Engineer: The surface to cover is a patch of aromatic and other nonpolar side chains, bordered by charged ones, on alpha-ribazole phosphatase from Flammeovirgaceae.

The target sequence is: MEIYLIRHTTPDIPEGVCYGQTDVGVKDSFNQEVKRLQEVLPTTFNRIYHSPLQRCRLLAEAFDGQDVVVDERLKEWNFGAWEMQPWNSIPKELLTPFMEDFVNLSPPNGESFLLFHDRVNTFLEQLPYQEDTKVGIFTHGGVIRSMLCNIMEVPLHKAFHWHIDFGHYCKLQYVNMDRINLTCFNG

The starting minibinder is: MIDIREMIEKLREKGLDAERYRRVWEFFRFWDLSEEEILELINIFLEEEGYELLFDEERGEFRVVER

Folding the sequences together gives this model.
């Protein structure tokens, strides 16, 4: 089974602003970014999963899927009360402890990385295996990194050691959680 | 592009926990902050320790100064 982990296109948000699960739109480059992905991704997927957030939904709708599933567990990390604020405007009394232990601490009304990781990887663990199929997962940068940490057995505090660009993807050859090959990174 | 390896070395020379600041840098690069915005955030944390991180654009070098 081939799995394509696809990061949404460039969001319409000012640089340096935390947005998490806020349902922000996409930039005017959307059509160009979609066209690039259509040149490198399968023309048709046997199954599409996507985050309900519009930046993922809009991208997923540009591809043909025999079966399309919207899954809330594919939403980006919930930054709660920090969303739509510049990162540098967040009170350091809150940001400092969070940066020391974001695995276990959460933004106000948000998620710890551990809770985020658990919901994302519950989705991945429940993903049906089907031989000779192509699965597209249209999601967010945090979700992809969380999945790769689980697949590659990387400690959660190292989740930010790799980079996936907007409108880029990772490709996996998948049999189960113990038999996975990463065959393309940041494609 | 700033090479953070020099930043880490300069922080270690001052006896600071450089791994803390590497984690801060990597976290905010992930969220697509500019290098300048990340340096501002790092200086917020360094202020608590009585230091400031400066980047000399002419020399391409970091300096860690006591405040």
């Amino acid at each position: 089974m081939e799995i394509y982990l696809i990061r949404h296109t460039t969001p319409d948000i000012p640089e340096g602003v935390c947005y998490g699960q806020t349902d922000v739109g996409v930039k005017d480059s959307f059509n160009q970014e979609v066209k690039r992905l259509q040149e490198v991704l399968p023309t048709t997927f046997n199954r599409i999963y996507h985050s309900p957030l519009q930046r993922c939904r809009l991208l997923a709708e540009a591809f043909d899927g025999q079966d399309v599933v919207v899954d809330e567990r594919l939403k980006e990390w919930n930054f709660g009360a920090w969303e739509m604020q510049p990162w540098n405007s967040i009170p350091k009394e809150l940001l400092t402890p969070f940066m020391e232990d974001f695995v276990n601490l959460s933004p106000p009304n948000g998620e710890s990385f551990l809770l985020f990781h658990d919901r994302v990887n519950t989705f991945l663990e429940q993903l049906p295996y089907q031989e000779d199929t192509k699965v597209g997962i249209f999601t967010h940068g945090g979700v992809i990194r969380s999945m790769l940490c689980n697949i590659m057995e990387v400690p959660l505090h190292k989740a930010f050691h790799w980079h996936i660009d907007f409108g880029h993807y990772c490709k996996l050859q998948y049999v189960n959680m113990d038999r996975i090959n990463l065959t393309c990174f940041n494609g | 592009m700033i090479d953070i390896r020099e930043m880490i070395e300069k922080l270690r020379e001052k006896g600071l926990d450089a791994e803390r600041y590497r984690r801060v840098w990597e976290f905010f690069r992930f969220w697509d902050l500019s290098e300048e915005e990340i340096l501002e955030l790092i200086n917020i944390f360094l202020e608590e320790e009585g230091y400031e991180l400066l980047f000399d654009e002419e020399r391409g070098e970091f300096r860690v100064v006591e405040r």

How do they meet?

Analyst: All structures and outcomes here are computed predictions, untested by experiment. The binder's second helix lays Phe27, Phe28, Phe30 and Trp31 across a patch that includes the target's Trp77, Trp87, Met99 and Phe160. A loop then leads into the third helix, which runs past target Asn88 and Lys92. This design is our first reference, the best so far, on which swaps are made and against which they are judged.

Engineer: What does Trp31Leu/Ile44Tyr do, with a swap in each of those helices?

Analyst: Predicted binding is improved, and this candidate becomes the reference. Leu31 keeps the tryptophan's contacts with target Trp77, Phe79 and Trp87, giving up Glu76. Where Ile44 only rests against target Lys92, Tyr44 also reaches Asn88 and hydrogen bonds to the backbone of Asn88 and Ile90. Those bonds may anchor the third helix, though either swap could be responsible.

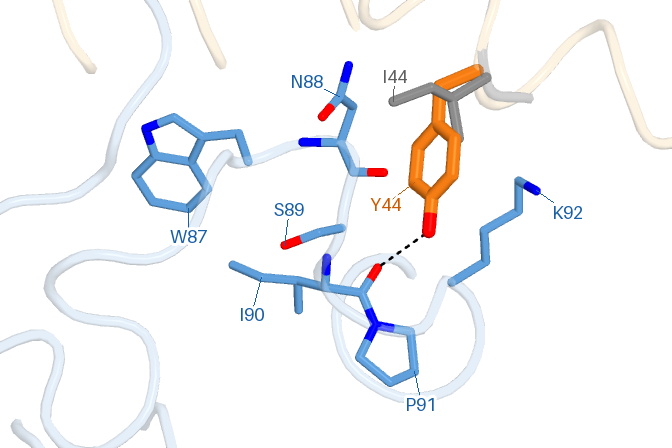
Ile44Tyr beside target Asn88, Ile90 and Lys92, with the old side chain gray, the new one orange and target residues blue. Throughout, dashed lines are the polar contacts of just the one model drawn; the description keeps to bonds found in a majority of the models.

Engineer: And Leu31Phe/Leu41Lys, in the same two helices?

Analyst: Predicted binding is sharply reduced. Both leucines lie against the target's Trp87 in the reference, but this candidate cannot be placed reliably, so its contacts are unknown. Putting a charge beside that ring is a plausible cost.

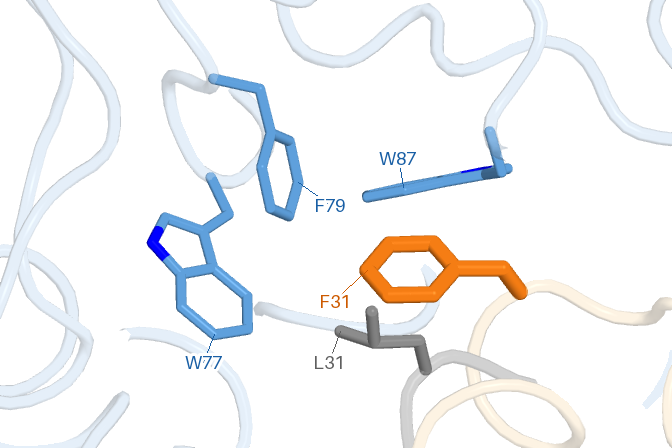
Leu31Phe with target Trp77, Phe79 and Trp87.

Engineer: How does Phe30Gln/Phe45Tyr fare?

Analyst: It reduces predicted binding. On the second helix, Gln30 exchanges the ring's packing against target Trp77, Phe102 and Phe113 for hydrogen bonds to Arg145, His163 and the Phe160 backbone. On the third, Tyr45 leaves target Leu95 and bonds to Thr96. Binder Asp32 also loses its salt bridge to Arg145, so the new bonds may not repay what is displaced.

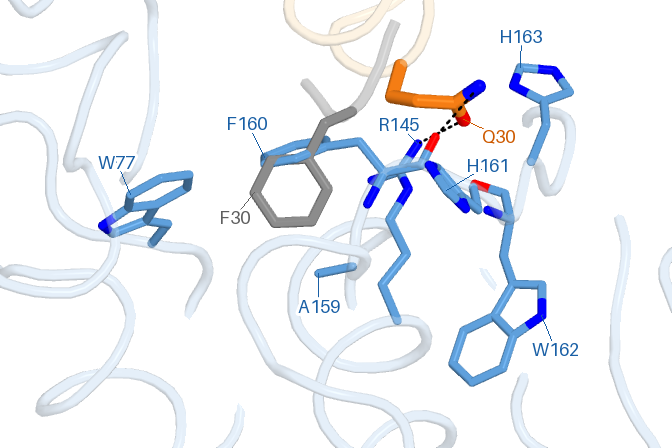
Phe30Gln among target Trp77, Arg145, Phe160 and His163.

Engineer: What about replacing two charged helix residues, with Arg29Val/Glu48Tyr?

Analyst: Predicted binding is reduced. Binder position 29 only grazes the target either way, and Tyr48 sits against target Lys92 as the glutamate does. Removing a negative charge near that lysine may hurt, as may binder Phe28 losing target Leu95.

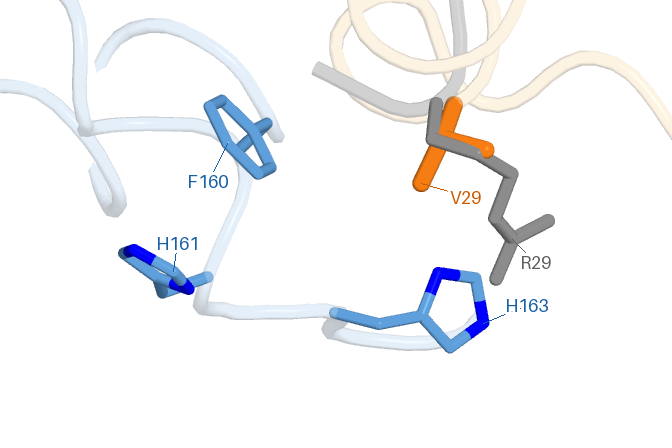
Arg29Val near target Phe160, His161 and His163.

Engineer: Suppose the third helix takes Glu37Ala/Glu48Asp.

Analyst: That improves predicted binding, and both swaps join the reference. Glu37 sits close to the target's Glu15, like charge against like. Alanine removes that charge at the price of a hydrogen bond to the target's Gly16 backbone, and binder Ser34 now bonds to Glu15. Asp48 forms a salt bridge with target Lys92. Better charge matching at one or both sites is the likely reason.

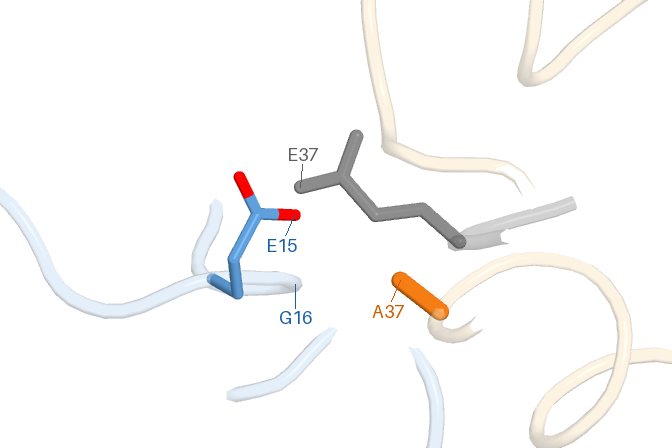
Glu37Ala beside target Glu15 and Gly16.

Engineer: What follows from removing two rings, with Phe27Leu/Phe45Met?

Analyst: Predicted binding is reduced. Leu27 keeps target Phe102 and finds Trp77, but loses Phe98 and Met99. Met45 holds only target Met99, letting go of Lys92 and Leu95. Broad rings probably cover this helical stretch of the target better.

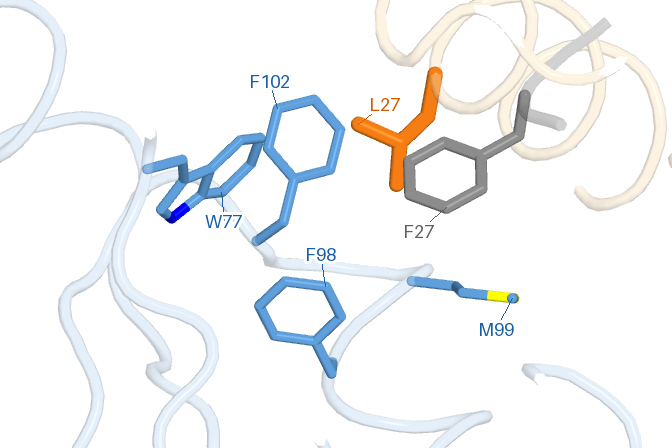
Phe27Leu with target Trp77, Phe98, Met99 and Phe102.

Engineer: And Arg20Phe/Phe45Tyr?

Analyst: Here predicted binding is improved, making this the reference. On the second helix, Arg20 merely brushes target Thr96, whereas Phe20 settles against Thr96 and Met99. Tyr45 trades target Leu95 and Met99 for a hydrogen bond to Thr96, and binder Arg23 gains a salt bridge to target Glu100. The new ring may supply nonpolar cover that the tyrosine gives up. Tyr45 also appears in the unsuccessful Gln30 candidate, so it guarantees nothing alone.

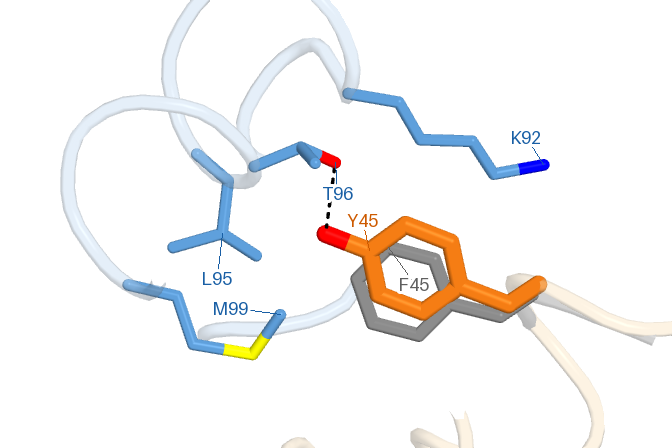
Phe45Tyr with target Lys92, Leu95, Thr96 and Met99.

Engineer: Phe27Tyr/Phe28Tyr adds hydroxyls to neighboring rings. What happens?

Analyst: Predicted binding is greatly reduced. The contacts do not explain it: Tyr27 still meets target Phe98, Met99 and Phe102, and Tyr28 still meets Trp87 and Leu95. Perhaps the hydroxyls must shed water without finding hydrogen bond partners in these nonpolar surroundings.

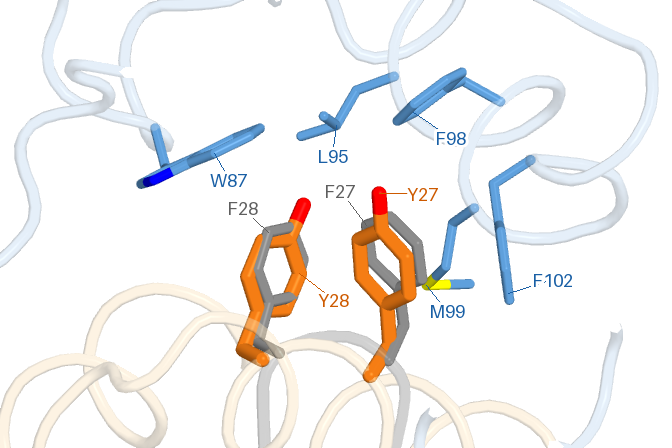
Phe27Tyr/Phe28Tyr against target Trp87, Leu95, Phe98, Met99 and Phe102.

Engineer: How about Phe20Leu/Leu41Phe?

Analyst: The pair strongly reduces predicted binding. Leu20 loses target Met99 and hardly reaches Thr96. Phe41 keeps target Trp87 and Asn88 and adds Leu95, but binder Phe28 loses Leu95, and binder Leu31 loses target Trp77. The larger ring may be displacing its neighbors.

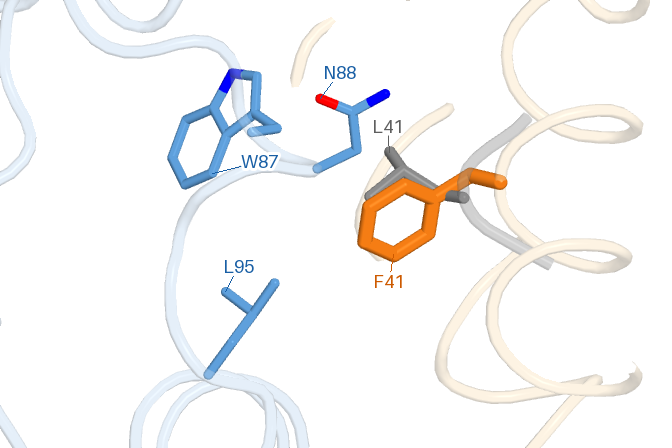
Leu41Phe beside target Trp87, Asn88 and Leu95.

Engineer: What of Val24Ile/Phe30Gly, both on the second helix?

Analyst: Predicted binding is essentially unchanged, so the reference stays. Ile24 touches target Met99 just as valine does. Gly30 gives up packing against target Trp77, Phe102, Phe113 and Ala159, and only skims Arg145 and Phe160, while binder Leu31 shifts from Trp77 to Phe160. The contacts leave it unclear why this costs so little, but a well-packed residue need not be indispensable.

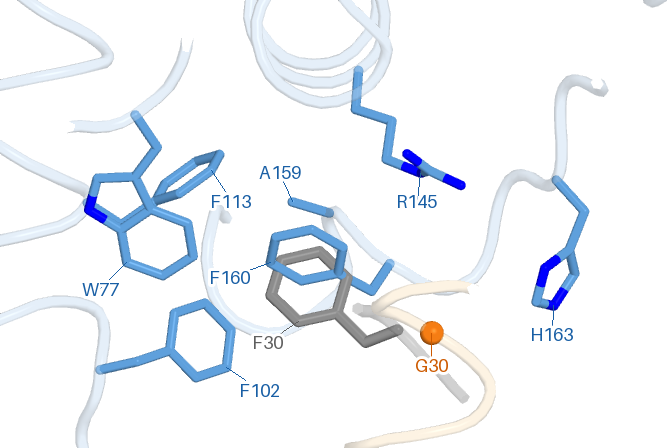
Phe30Gly among target Trp77, Phe102, Phe113, Arg145 and Phe160.

Engineer: Where does Phe20Lys/Tyr45Phe lead?

Analyst: To reduced predicted binding. Lys20 makes no lasting contact, abandoning target Thr96 and Met99. Phe45 recovers target Leu95 and Met99 but cannot hydrogen bond to Thr96. This roughly restores the earlier arginine and phenylalanine pairing, again without separating the two positions.

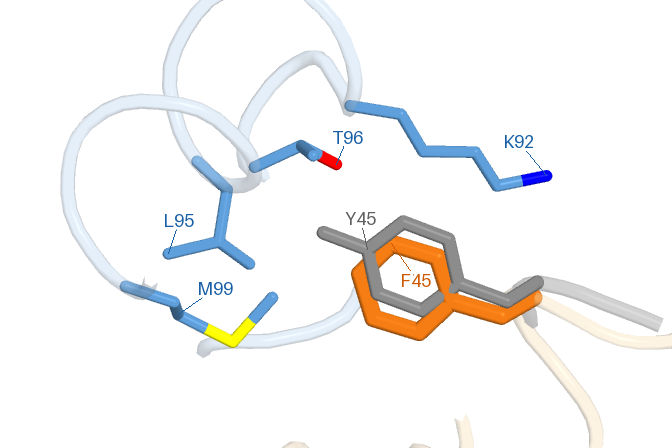
Tyr45Phe with target Lys92, Leu95, Thr96 and Met99.

Engineer: And Leu33Ile/Tyr44Val, in the loop and third helix?

Analyst: Predicted binding is much reduced. Ile33 keeps target Trp87 but loses Gly16. Val44 scarcely reaches target Asn88 and loses the tyrosine's hydrogen bonds to Ile90 and Lys92. Binder Leu41 also comes off Trp87, suggesting that the third helix sits less snugly.

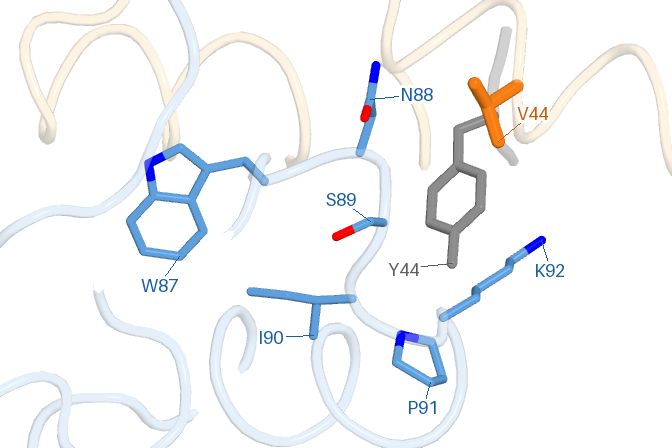
Tyr44Val beside the target stretch from Trp87 to Lys92.

Engineer: What does Leu31Ser/Tyr45Lys give?

Analyst: A large reduction in predicted binding. The small, polar Ser31 loses target Trp77, Phe79 and Trp87, probably leaving those rings poorly covered. Lys45 touches target Thr96 without the hydrogen bond and no longer rests on Lys92, whose positive charge may repel it.

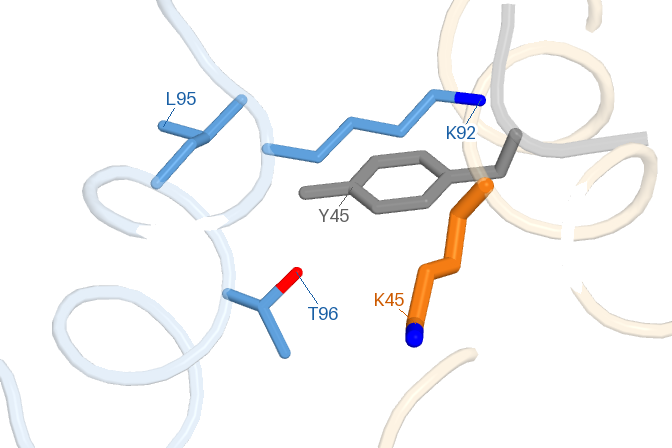
Tyr45Lys near target Lys92, Leu95 and Thr96.

Engineer: How does Phe27Leu/Asp32Tyr compare?

Analyst: Its predicted binding is sharply reduced. In the binder's loop, Asp32 forms salt bridges with target Arg7 and Arg145. Tyr32 touches both and hydrogen bonds to Arg145 and the target's Gly141 backbone, but a neutral ring presumably suits two arginines less well. Leu27 again loses target Phe98 and may share the blame.

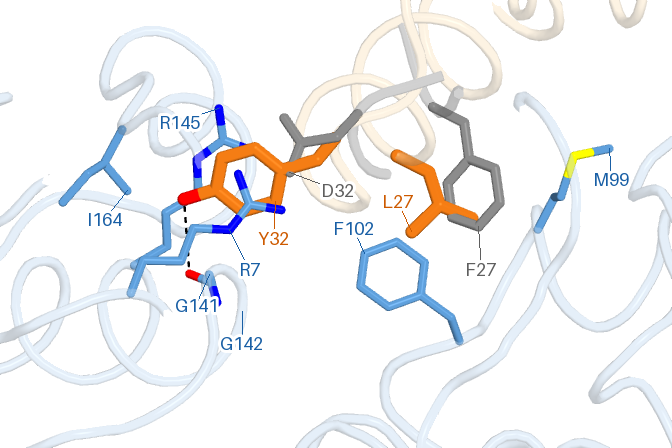
Phe27Leu/Asp32Tyr with target Arg7, Met99, Phe102, Gly141 and Arg145.

Engineer: What is the result for Val24Trp/Tyr44Phe?

Analyst: Predicted binding is heavily reduced. Phe44 still lies against target Asn88 and Lys92, but without the hydroxyl it loses the bond to the Ile90 backbone. Trp24 keeps target Met99 and reaches Leu95, which binder Phe28 loses. The missing bond, crowding by tryptophan, or both could account for it.

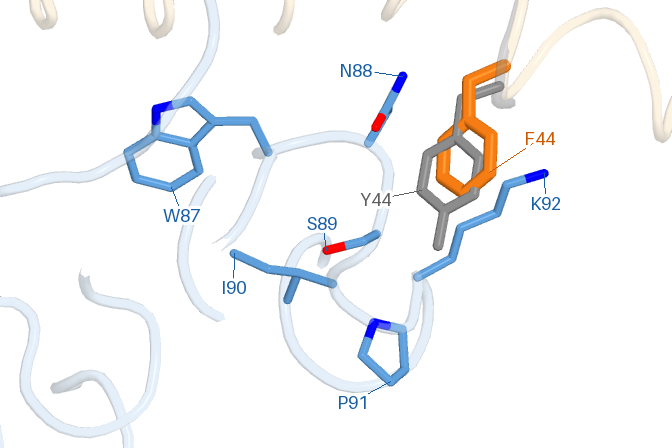
Tyr44Phe beside target Asn88, Ile90 and Lys92.

Engineer: And exchanging rings for charges, with Phe30Arg/Tyr44Asp?

Analyst: That greatly reduces predicted binding. Arg30 leaves most of the target's aromatic cluster, keeping Phe160 and bonding to His161. Asp44 bonds to target Asn88 but loses Ile90 and Lys92, and binder Tyr45 loses its bond to target Thr96. Since the Gly30 candidate holds level, the cause is more likely the missing tyrosine or the new charges than the absence of Phe30.

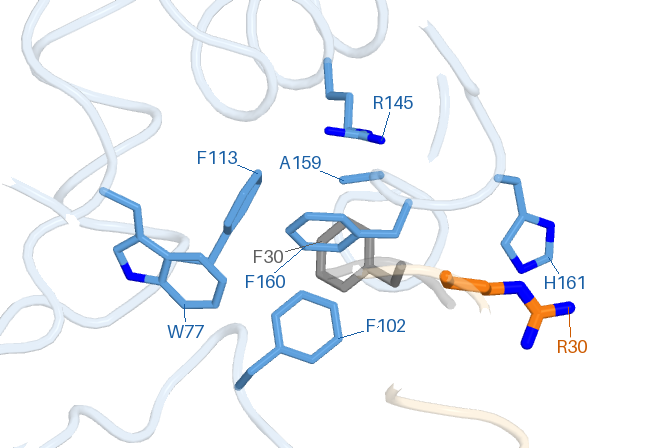
Phe30Arg among target Trp77, Phe102, Phe113, Phe160 and His161.

Engineer: What about Leu31Ile/Leu33Phe, where the second helix meets the loop?

Analyst: Predicted binding is reduced by a wide margin. Ile31 retains target Trp87 but loses Trp77 and Phe79, while Phe33 keeps the leucine's partners, target Gly16 and Trp87. Isoleucine branches nearer the backbone and may not reach as far among the rings, though the bulk of Phe33 could also matter.

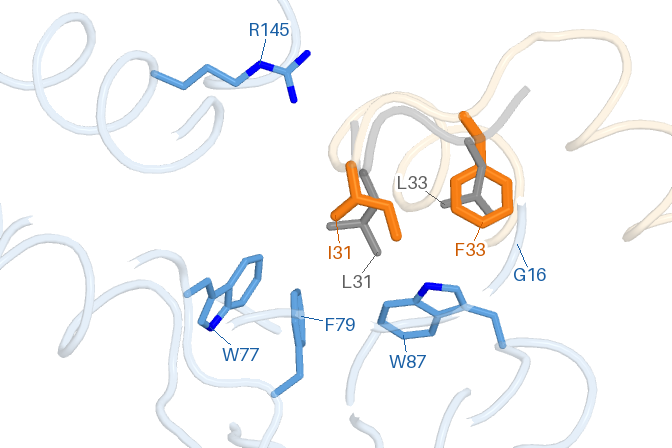
Leu31Ile/Leu33Phe with target Gly16, Trp77, Phe79 and Trp87.

Engineer: Which design comes out best overall?

Analyst: The reference carrying Arg20Phe/Trp31Leu/Glu37Ala/Ile44Tyr/Phe45Tyr/Glu48Asp. Its predicted binding is greatly improved over the start, and its interface is modelled with confidence.

Its sequence is: MIDIREMIEKLREKGLDAEFYRRVWEFFRFLDLSEEAILELINYYLEDEGYELLFDEERGEFRVVER

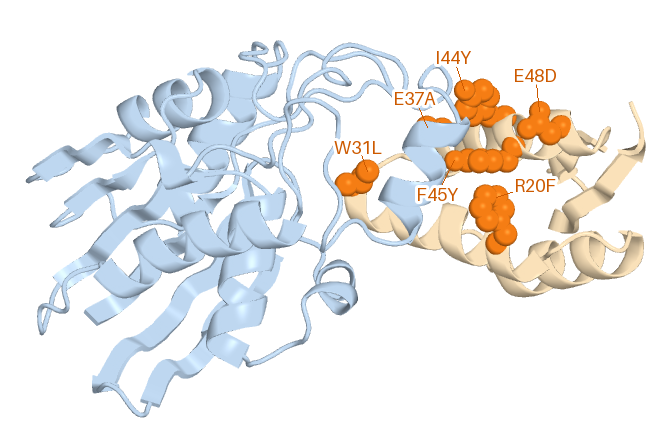
The whole final complex, with the target pale blue, the binder pale orange and side chains that differ from the start as orange spheres.

Engineer: So what does this target want from a binder?

Analyst: The swaps come in pairs, so preferences at single positions are inferences. On the binder's second helix, the predictions favor a nonpolar face: phenylalanines at 20, 27 and 28 covering target Trp87 and the stretch from Leu95 to Phe102, and leucine at 31 against target Trp77, Phe79 and Trp87. Binder Phe30 packs widely but appears more dispensable.

Around that core, they favor matched polar groups. Binder Asp32 pairs with target Arg7 and Arg145, binder Asp48 pairs with target Lys92, and an uncharged position 37 suits target Glu15. Binder tyrosines at 44 and 45 have partners for their hydroxyls in the target's Ile90 backbone and Thr96.

They disfavor candidates that add hydroxyls at binder positions 27 and 28, put charges at 20, 30, 41, 44 or 45, or bring large rings to 24, 32, 33 or 41. Added contacts are a poor guide when they come at the expense of a neighbor's packing or a salt bridge.